Reading a minibinder interface on a DUF6314 protein

The target is a DUF6314 domain-containing protein, and the sequence here may be just one domain of it. Its binding site is a patch of beta strands and neighbouring loops, which an 89-residue minibinder meets with its first helix and the loop that follows.

Target sequence: MNIPAPDETPDTGPDFDLRAYLRGAWSVDRTLLDRSTGTSGTFTGVVHFTAHDDGGLLWREEGTVRWASLGGTPFTGPASREYLLQPADTPDVLDVYFPDGRPFHRMGFAGPANQDVHWCDPDTYRVTYRFLGADECGYRWDVTGPAKDQLLESVLHRLEAGPGPAPDASSGASPDARRAE

Starting binder: SEALEEAMEELARYLTPNRNMFYMLKDHGQKLRFEDPEEVREQIEEYEKILDELEEEAKKEPDEEKKREMLRLIREWRRFLKDLREELQ

This is the structural model for those sequences.
């Protein structure tokens, strides 16, 4: 007997619980391309989205970056990165912040919220997020500026150790730079 | 000289890709950690010494346009090595 597939991982509409979807551990594979010089590299690692203050998530990755030199041995070394995610107006969107609390961009899978632009004078950082299934998502950064022409593409696959945890109830407290609702 | 140009090109095949990727990673929030920071520091010192020698030879280049370009590249590489040293903890 076939059990009906749970078709209904909600697509990424307004009731999609993005926080619950992300929470847990994921593998990440990223390609990095600097078109200005033709230099390319990869990052491979693990991403954790863990509970954080005010119903948010800490977005931390750790792994290894490697890039090919045209004339030498490829560099390989450890690399890490952190961002903070906070609830936004609807559960299908999270606001992304740098670790120091400055605003960065908005994350979501449903258009138009699946794209955003971050201006970092004189450069433009464009991000696109993609939902690829219950256990797979991705995003790309297109960066352009007078001296930049970069493409970064990341694909995340959920790790067996953790289905996404239940949404965390937030106390509603926010940092001093709290946005008014 | 041709030997100078060959040395510059050989160094560029290593330093320029590393410089560009270092700044790309930094600009995208990646923190690089080094398993052996002292080894990296020694490599920086080695390259700075090579750049000192190349700079002295580049100053003797009679073609002003080539000289300007070589000195510009050396300056960019020195800036990268300085920034790399600052990332070592």

Every structure and every effect on binding described here is computed, not measured. Each trial mutates the best design so far, the incumbent, and is judged against it.

The binder's G29 lies lightly against target S80, R81 and Y83, while its E35 grazes target P78. Does G29E with E35Q favour binding or disfavour it? The pair is predicted to disfavour it strongly. The variant has no reliable placement on the target, so neither mutation can be singled out, and the starting design stays.

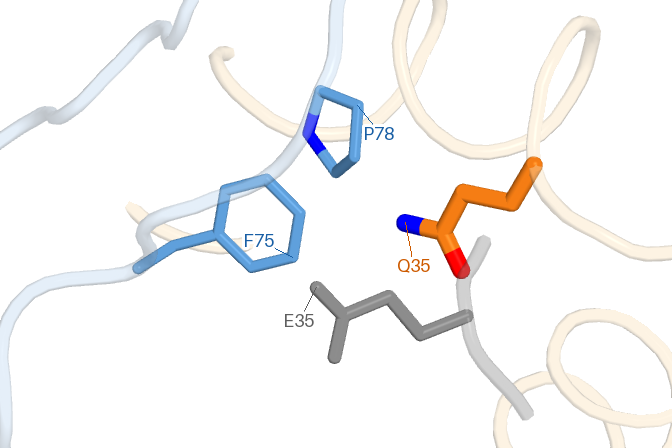
E35Q overlaid on the earlier pose near target F75 and P78, with the old side chain gray, the new one orange and target residues blue. These views use one predicted model apiece and draw its polar contacts as dashes; the text follows the consensus of the predictions, so the two can differ.

Binder Q30 rests against target F43, A79 and R81 and hydrogen-bonds to E61. Is Q30V bad news for binding? No, the prediction is good news, and this becomes the incumbent. Valine only brushes target A79, S80 and R81, so the contacts do not explain the gain. Perhaps a compact, beta-branched residue helps the loop lie along the target strand.

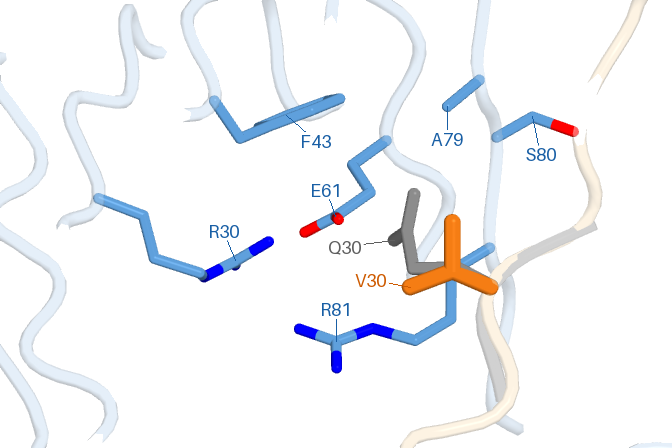
Q30V among target F43, E61, A79, S80 and R81.

Binder H28 sits against target Y125 and L152, hydrogen-bonds to Q150, and has backbone hydrogen bonds to R81 and Y83. Where does H28N land relative to the incumbent? Below it in predicted binding. Of those contacts only the Y83 bond survives, though binder Y14 gains a bond to the backbone of target T73. Asparagine probably cannot fill the space the ring occupies.

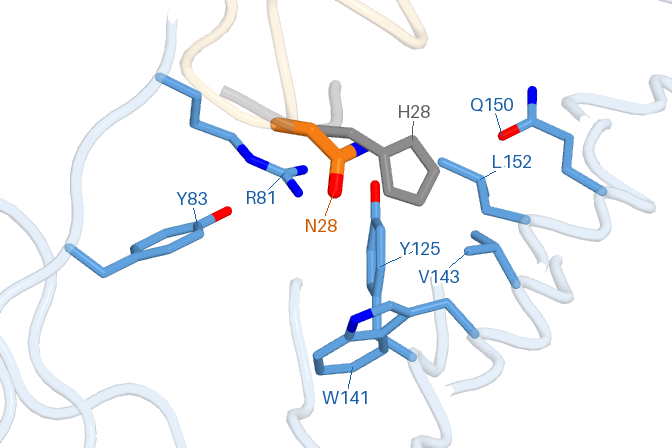
H28N with target R81, Y83, Y125, Q150 and L152.

Binder N18 hydrogen-bonds to target W67. Is N18M beneficial, detrimental or neutral? Neutral, as modelled, so asparagine stays. Methionine merely skims W67, and binder M21 loses target T39, but binder N20 gains a bond to target S36 and binder H28 meets target W141. The gains and losses may cancel.

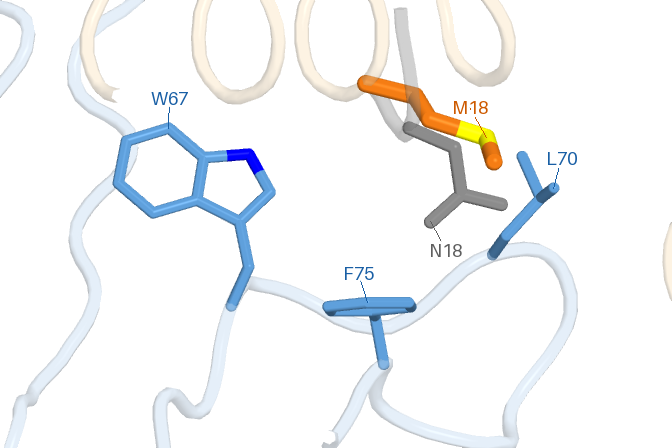
N18M near target W67, L70 and F75.

Binder P17 has only glancing contact with target T39, W67, S69 and L70. Does P17F favour binding or disfavour it? It disfavours predicted binding, and proline stays. Phenylalanine does press against target T39, W67 and A68, but making room for it may shift the helix. Added contact need not mean a better fit.

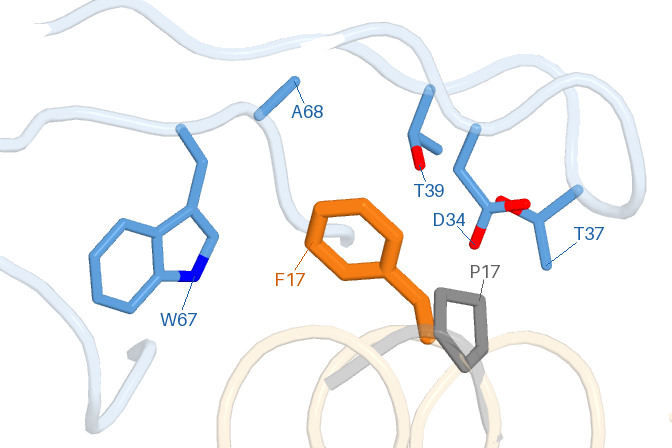
P17F near target T39, W67 and A68, with the old binder overlaid on the new pose.

Binder G29 grazes target S80 and R81. Binder R33 lies against target P78, bonded backbone to backbone, with its positive charge close to target R60. Is G29R with R33H bad news? No, predicted binding improves, and both are carried forward. H33 keeps the P78 contacts, adds packing with target A79 and a hydrogen bond to S80, and removes the like-charge pairing. R29 reaches target F98 but sits near the positive R102. The histidine looks more helpful, though this trial alone cannot separate them.

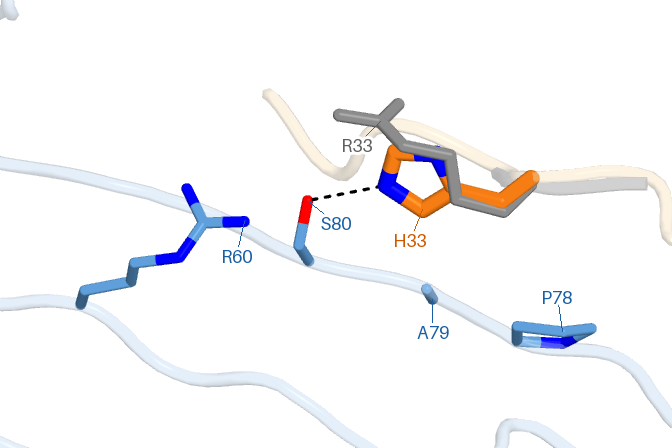
R33H with target R60, P78, A79 and S80.

Binder R29 now touches target F98, close to R102. Where does the reversal R29G land? On par with the incumbent in the prediction, so arginine stays. Glycine returns to light contact with target S80 and R81. Since H33 holds the gain without R29, the previous improvement appears to belong to R33H.

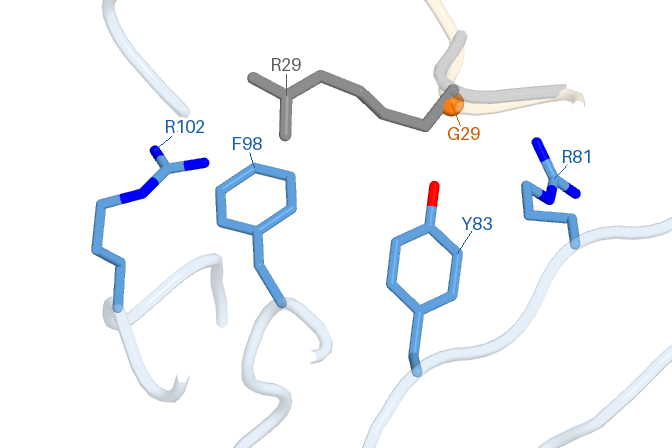
R29G near target R81, Y83, F98 and R102.

Binder M21 lies across target T39, S40 and W67. Is M21V beneficial, detrimental or neutral? It is predicted to be beneficial, and becomes the incumbent. Valine nestles against target W67, L70 and F75. Binder N18 trades its hydrogen bond with W67 for one with target T73, and binder N18 and F22 both gain contact with F75. The shorter side chain probably lets the helix settle into this hydrophobic patch.

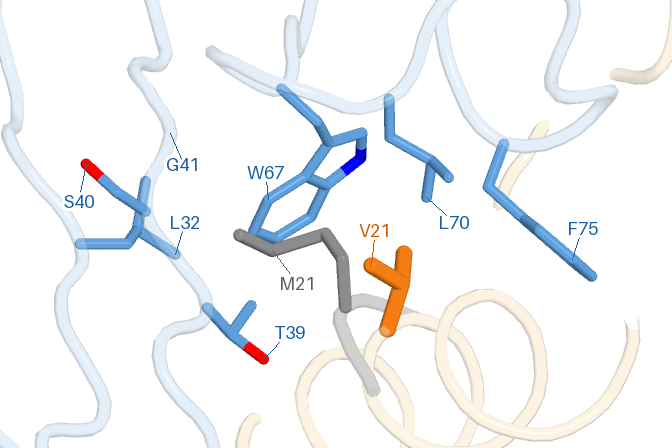
M21V among target T39, S40, W67, L70 and F75.

Binder D27 forms a salt bridge with target K148, and binder R29 leans on target R81 and F98. Does D27W with R29W favour binding or disfavour it? It heavily disfavours modelled binding, leaving no dependable pose. Losing the charge pair or adding bulky rings could each be responsible.

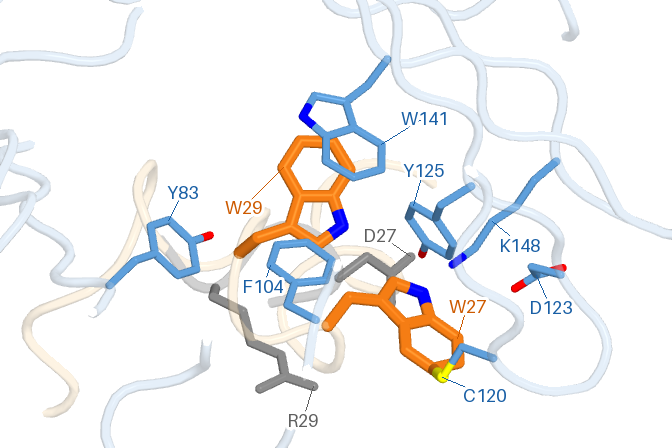
D27W and R29W with target Y83, Y125, W141 and K148.

With V21 in place, binder R29 contacts target R81 and F98 and remains near R102. Is R29G bad news in this setting? Neither good nor bad, the prediction says, and the incumbent stands. Glycine again just brushes target S80 and R81. Whatever arginine earns through packing may be spent on charge repulsion.

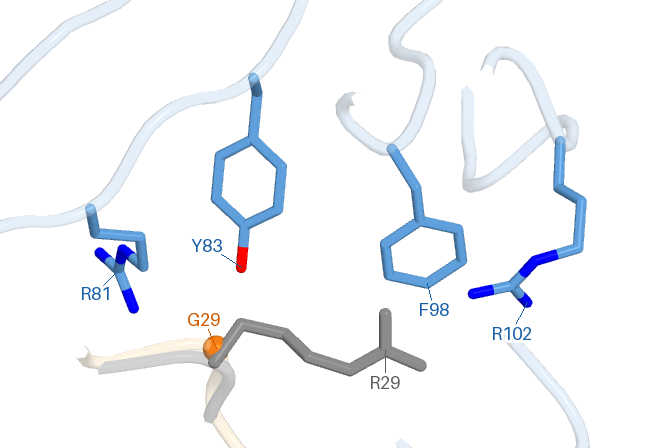
R29G beside target R81, Y83, F98 and R102.

Binder H33 fits against target P78 and A79, bonding to the P78 backbone and to S80. Where does H33F land? Far below the incumbent in predicted binding, with no trustworthy placement. Phenylalanine offers a ring but no side-chain hydrogen bonding, which suggests that histidine's polarity or smaller size matters here.

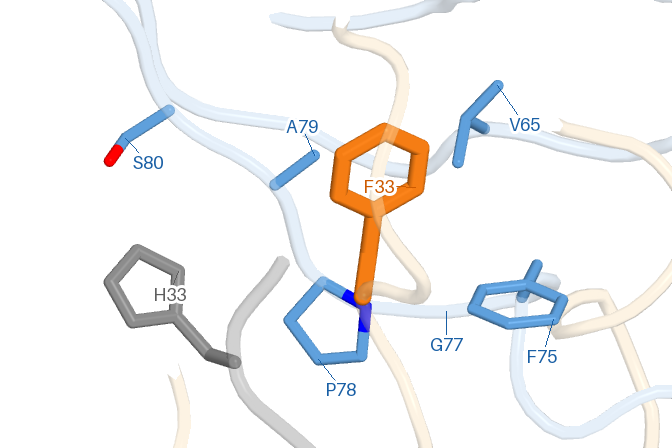
H33F overlaid on the earlier pose, near target P78, A79 and S80.

Binder D27 pairs its negative charge with target K148. Is D27I beneficial, detrimental or neutral? Sharply detrimental, as computed, and the binder's position becomes uncertain. Isoleucine cannot form a salt bridge, so that pairing is probably important. Its loss could also account for the double tryptophan result.

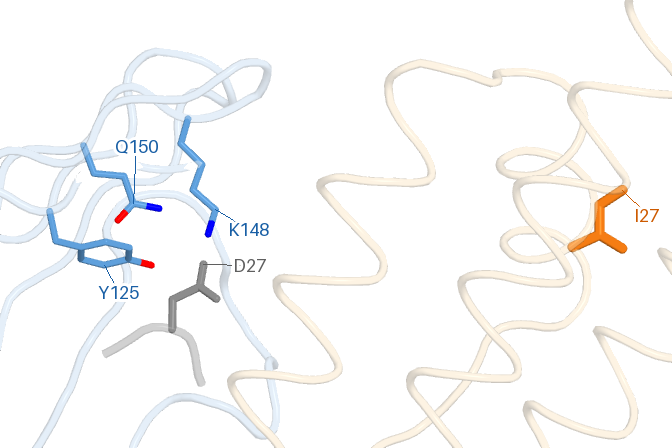
D27I overlaid on the earlier pose, near target Y125, K148 and Q150.

Binder H28 contacts target Y125 and L152 and bonds to Q150 and R81, while the backbone of binder K31 pairs with that of target S80. Does H28F with K31L favour binding or disfavour it? It is expected to disfavour it greatly, and no clear pose emerges. Leucine could in principle keep a backbone bond, whereas phenylalanine cannot hydrogen-bond through its ring. That casts suspicion on H28F without isolating it.

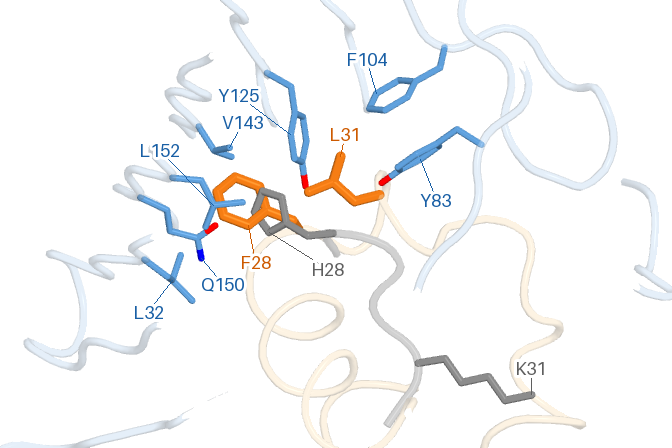
H28F and K31L with target Y83, Y125, Q150 and L152.

Binder M24 reaches among target L32, L33, D34, T39, W67, Q150 and L152. Is M24I bad news? Yes, very bad for predicted binding, and the variant cannot be placed with confidence. Both residues are hydrophobic, so shape is the likely issue: flexible methionine can thread into a recess that shorter, branched isoleucine may not fit.

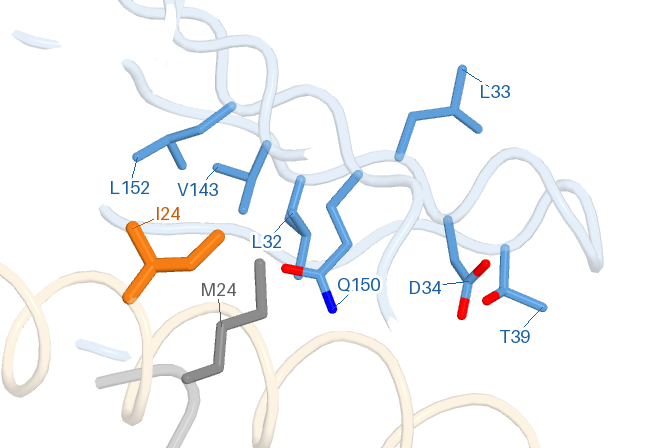
M24I among target L32, D34, T39, Q150 and L152.

Binder L25 rests on target W67. Where does L25F land? Far below the incumbent, by prediction. The ring meets target V65 instead, while binder P17 loses target L70 and binder N18 loses target T73 and F75. The extra bulk seems to lever the helix away from that target loop.

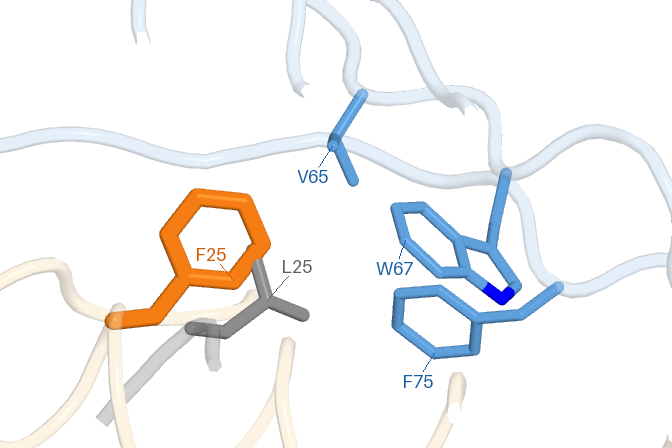
L25F with target V65, W67 and F75.

Binder H28 engages target R81, Y125, Q150 and L152, and binder H33 lies along target P78 to S80. Is H28N with H33R beneficial, detrimental or neutral? Severely detrimental in the model, with no credible pose. Each residue has already looked poorer than histidine at its position, so both plausibly contribute.

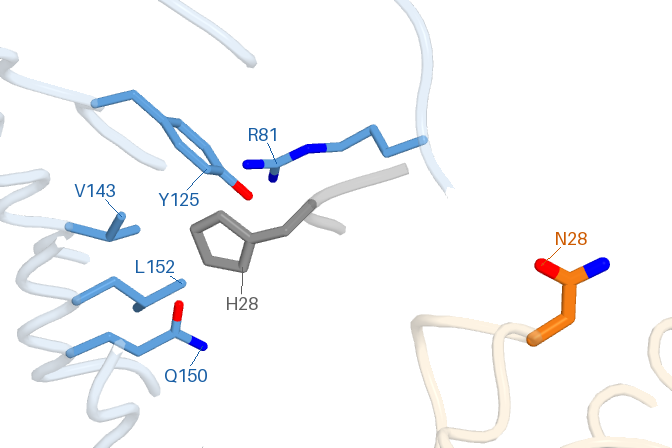
H28N overlaid on the earlier pose, near target R81, Y125, Q150 and L152.

Binder F22 and F34 both contact target F75, and F34 also meets target P74. Does F22W with F34Y favour binding or disfavour it? It disfavours computed binding by a wide margin. Neither new ring holds a consistent contact, binder P17 and V21 lose target L70, and binder N18 loses its bond to target T73. One or both larger rings may disrupt the fit around F75.

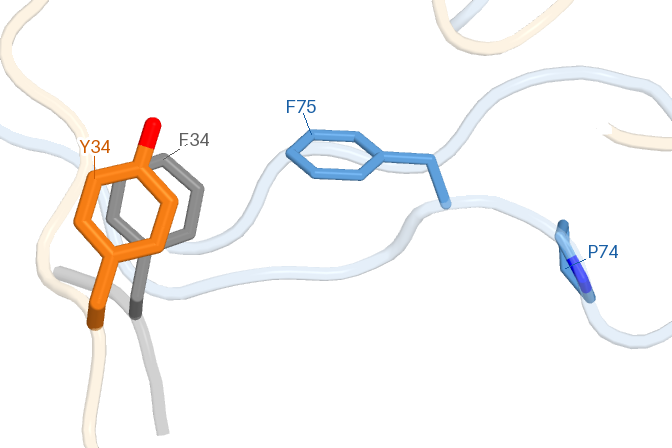
F34Y beside target P74 and F75.

Binder F80, on the third helix, also touches target F75. Is F80A bad news? No, predicted binding is about the same, and the incumbent stays. Alanine makes no lasting contact with the target, suggesting that this part of the packing around F75 is dispensable.

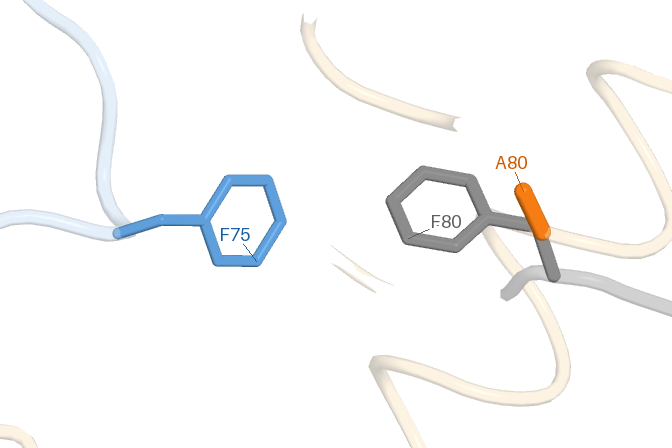
F80A near target F75.

The best design overall carries M21V, G29R, Q30V and R33H. Its predicted binding ranks far above that of the start, and its interface is modelled with confidence.

Final binder: SEALEEAMEELARYLTPNRNVFYMLKDHRVKLHFEDPEEVREQIEEYEKILDELEEEAKKEPDEEKKREMLRLIREWRRFLKDLREELQ

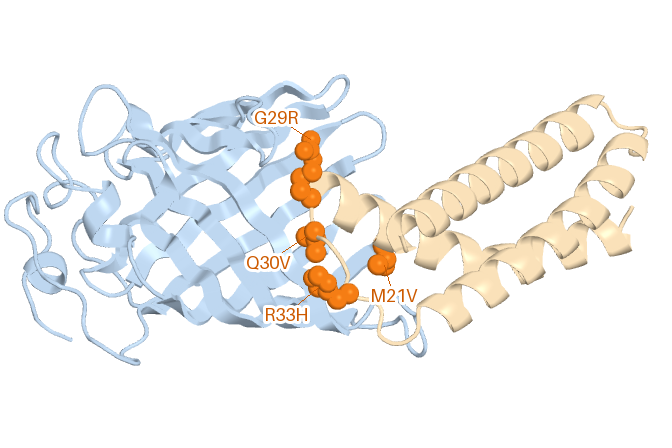
The final complex, with the target pale blue, the binder pale orange and side chains that differ from the start as orange spheres.

What does this target want from a binder? Along the first helix, the predictions favour closely matched shapes: compact valine at 21 against target W67, L70 and F75, flexible methionine at 24, and leucine at 25. They also favour aspartate at 27 opposite target K148, and histidine at 28 to combine packing against target Y125 and L152 with a hydrogen bond to Q150.

In the binder's loop, they favour valine over glutamine at 30 and histidine at 33, with the backbones of 31 and 33 paired to target S80 and P78. Phenylalanines at binder 22 and 34 suit target F75, though they are tested only together. Binder positions 18, 29 and 80 tolerate the single swaps tried. The changes to avoid, on these predictions, are extra bulk at 17 or 25, isoleucine at 24, loss of the charge at 27, and replacement of either histidine.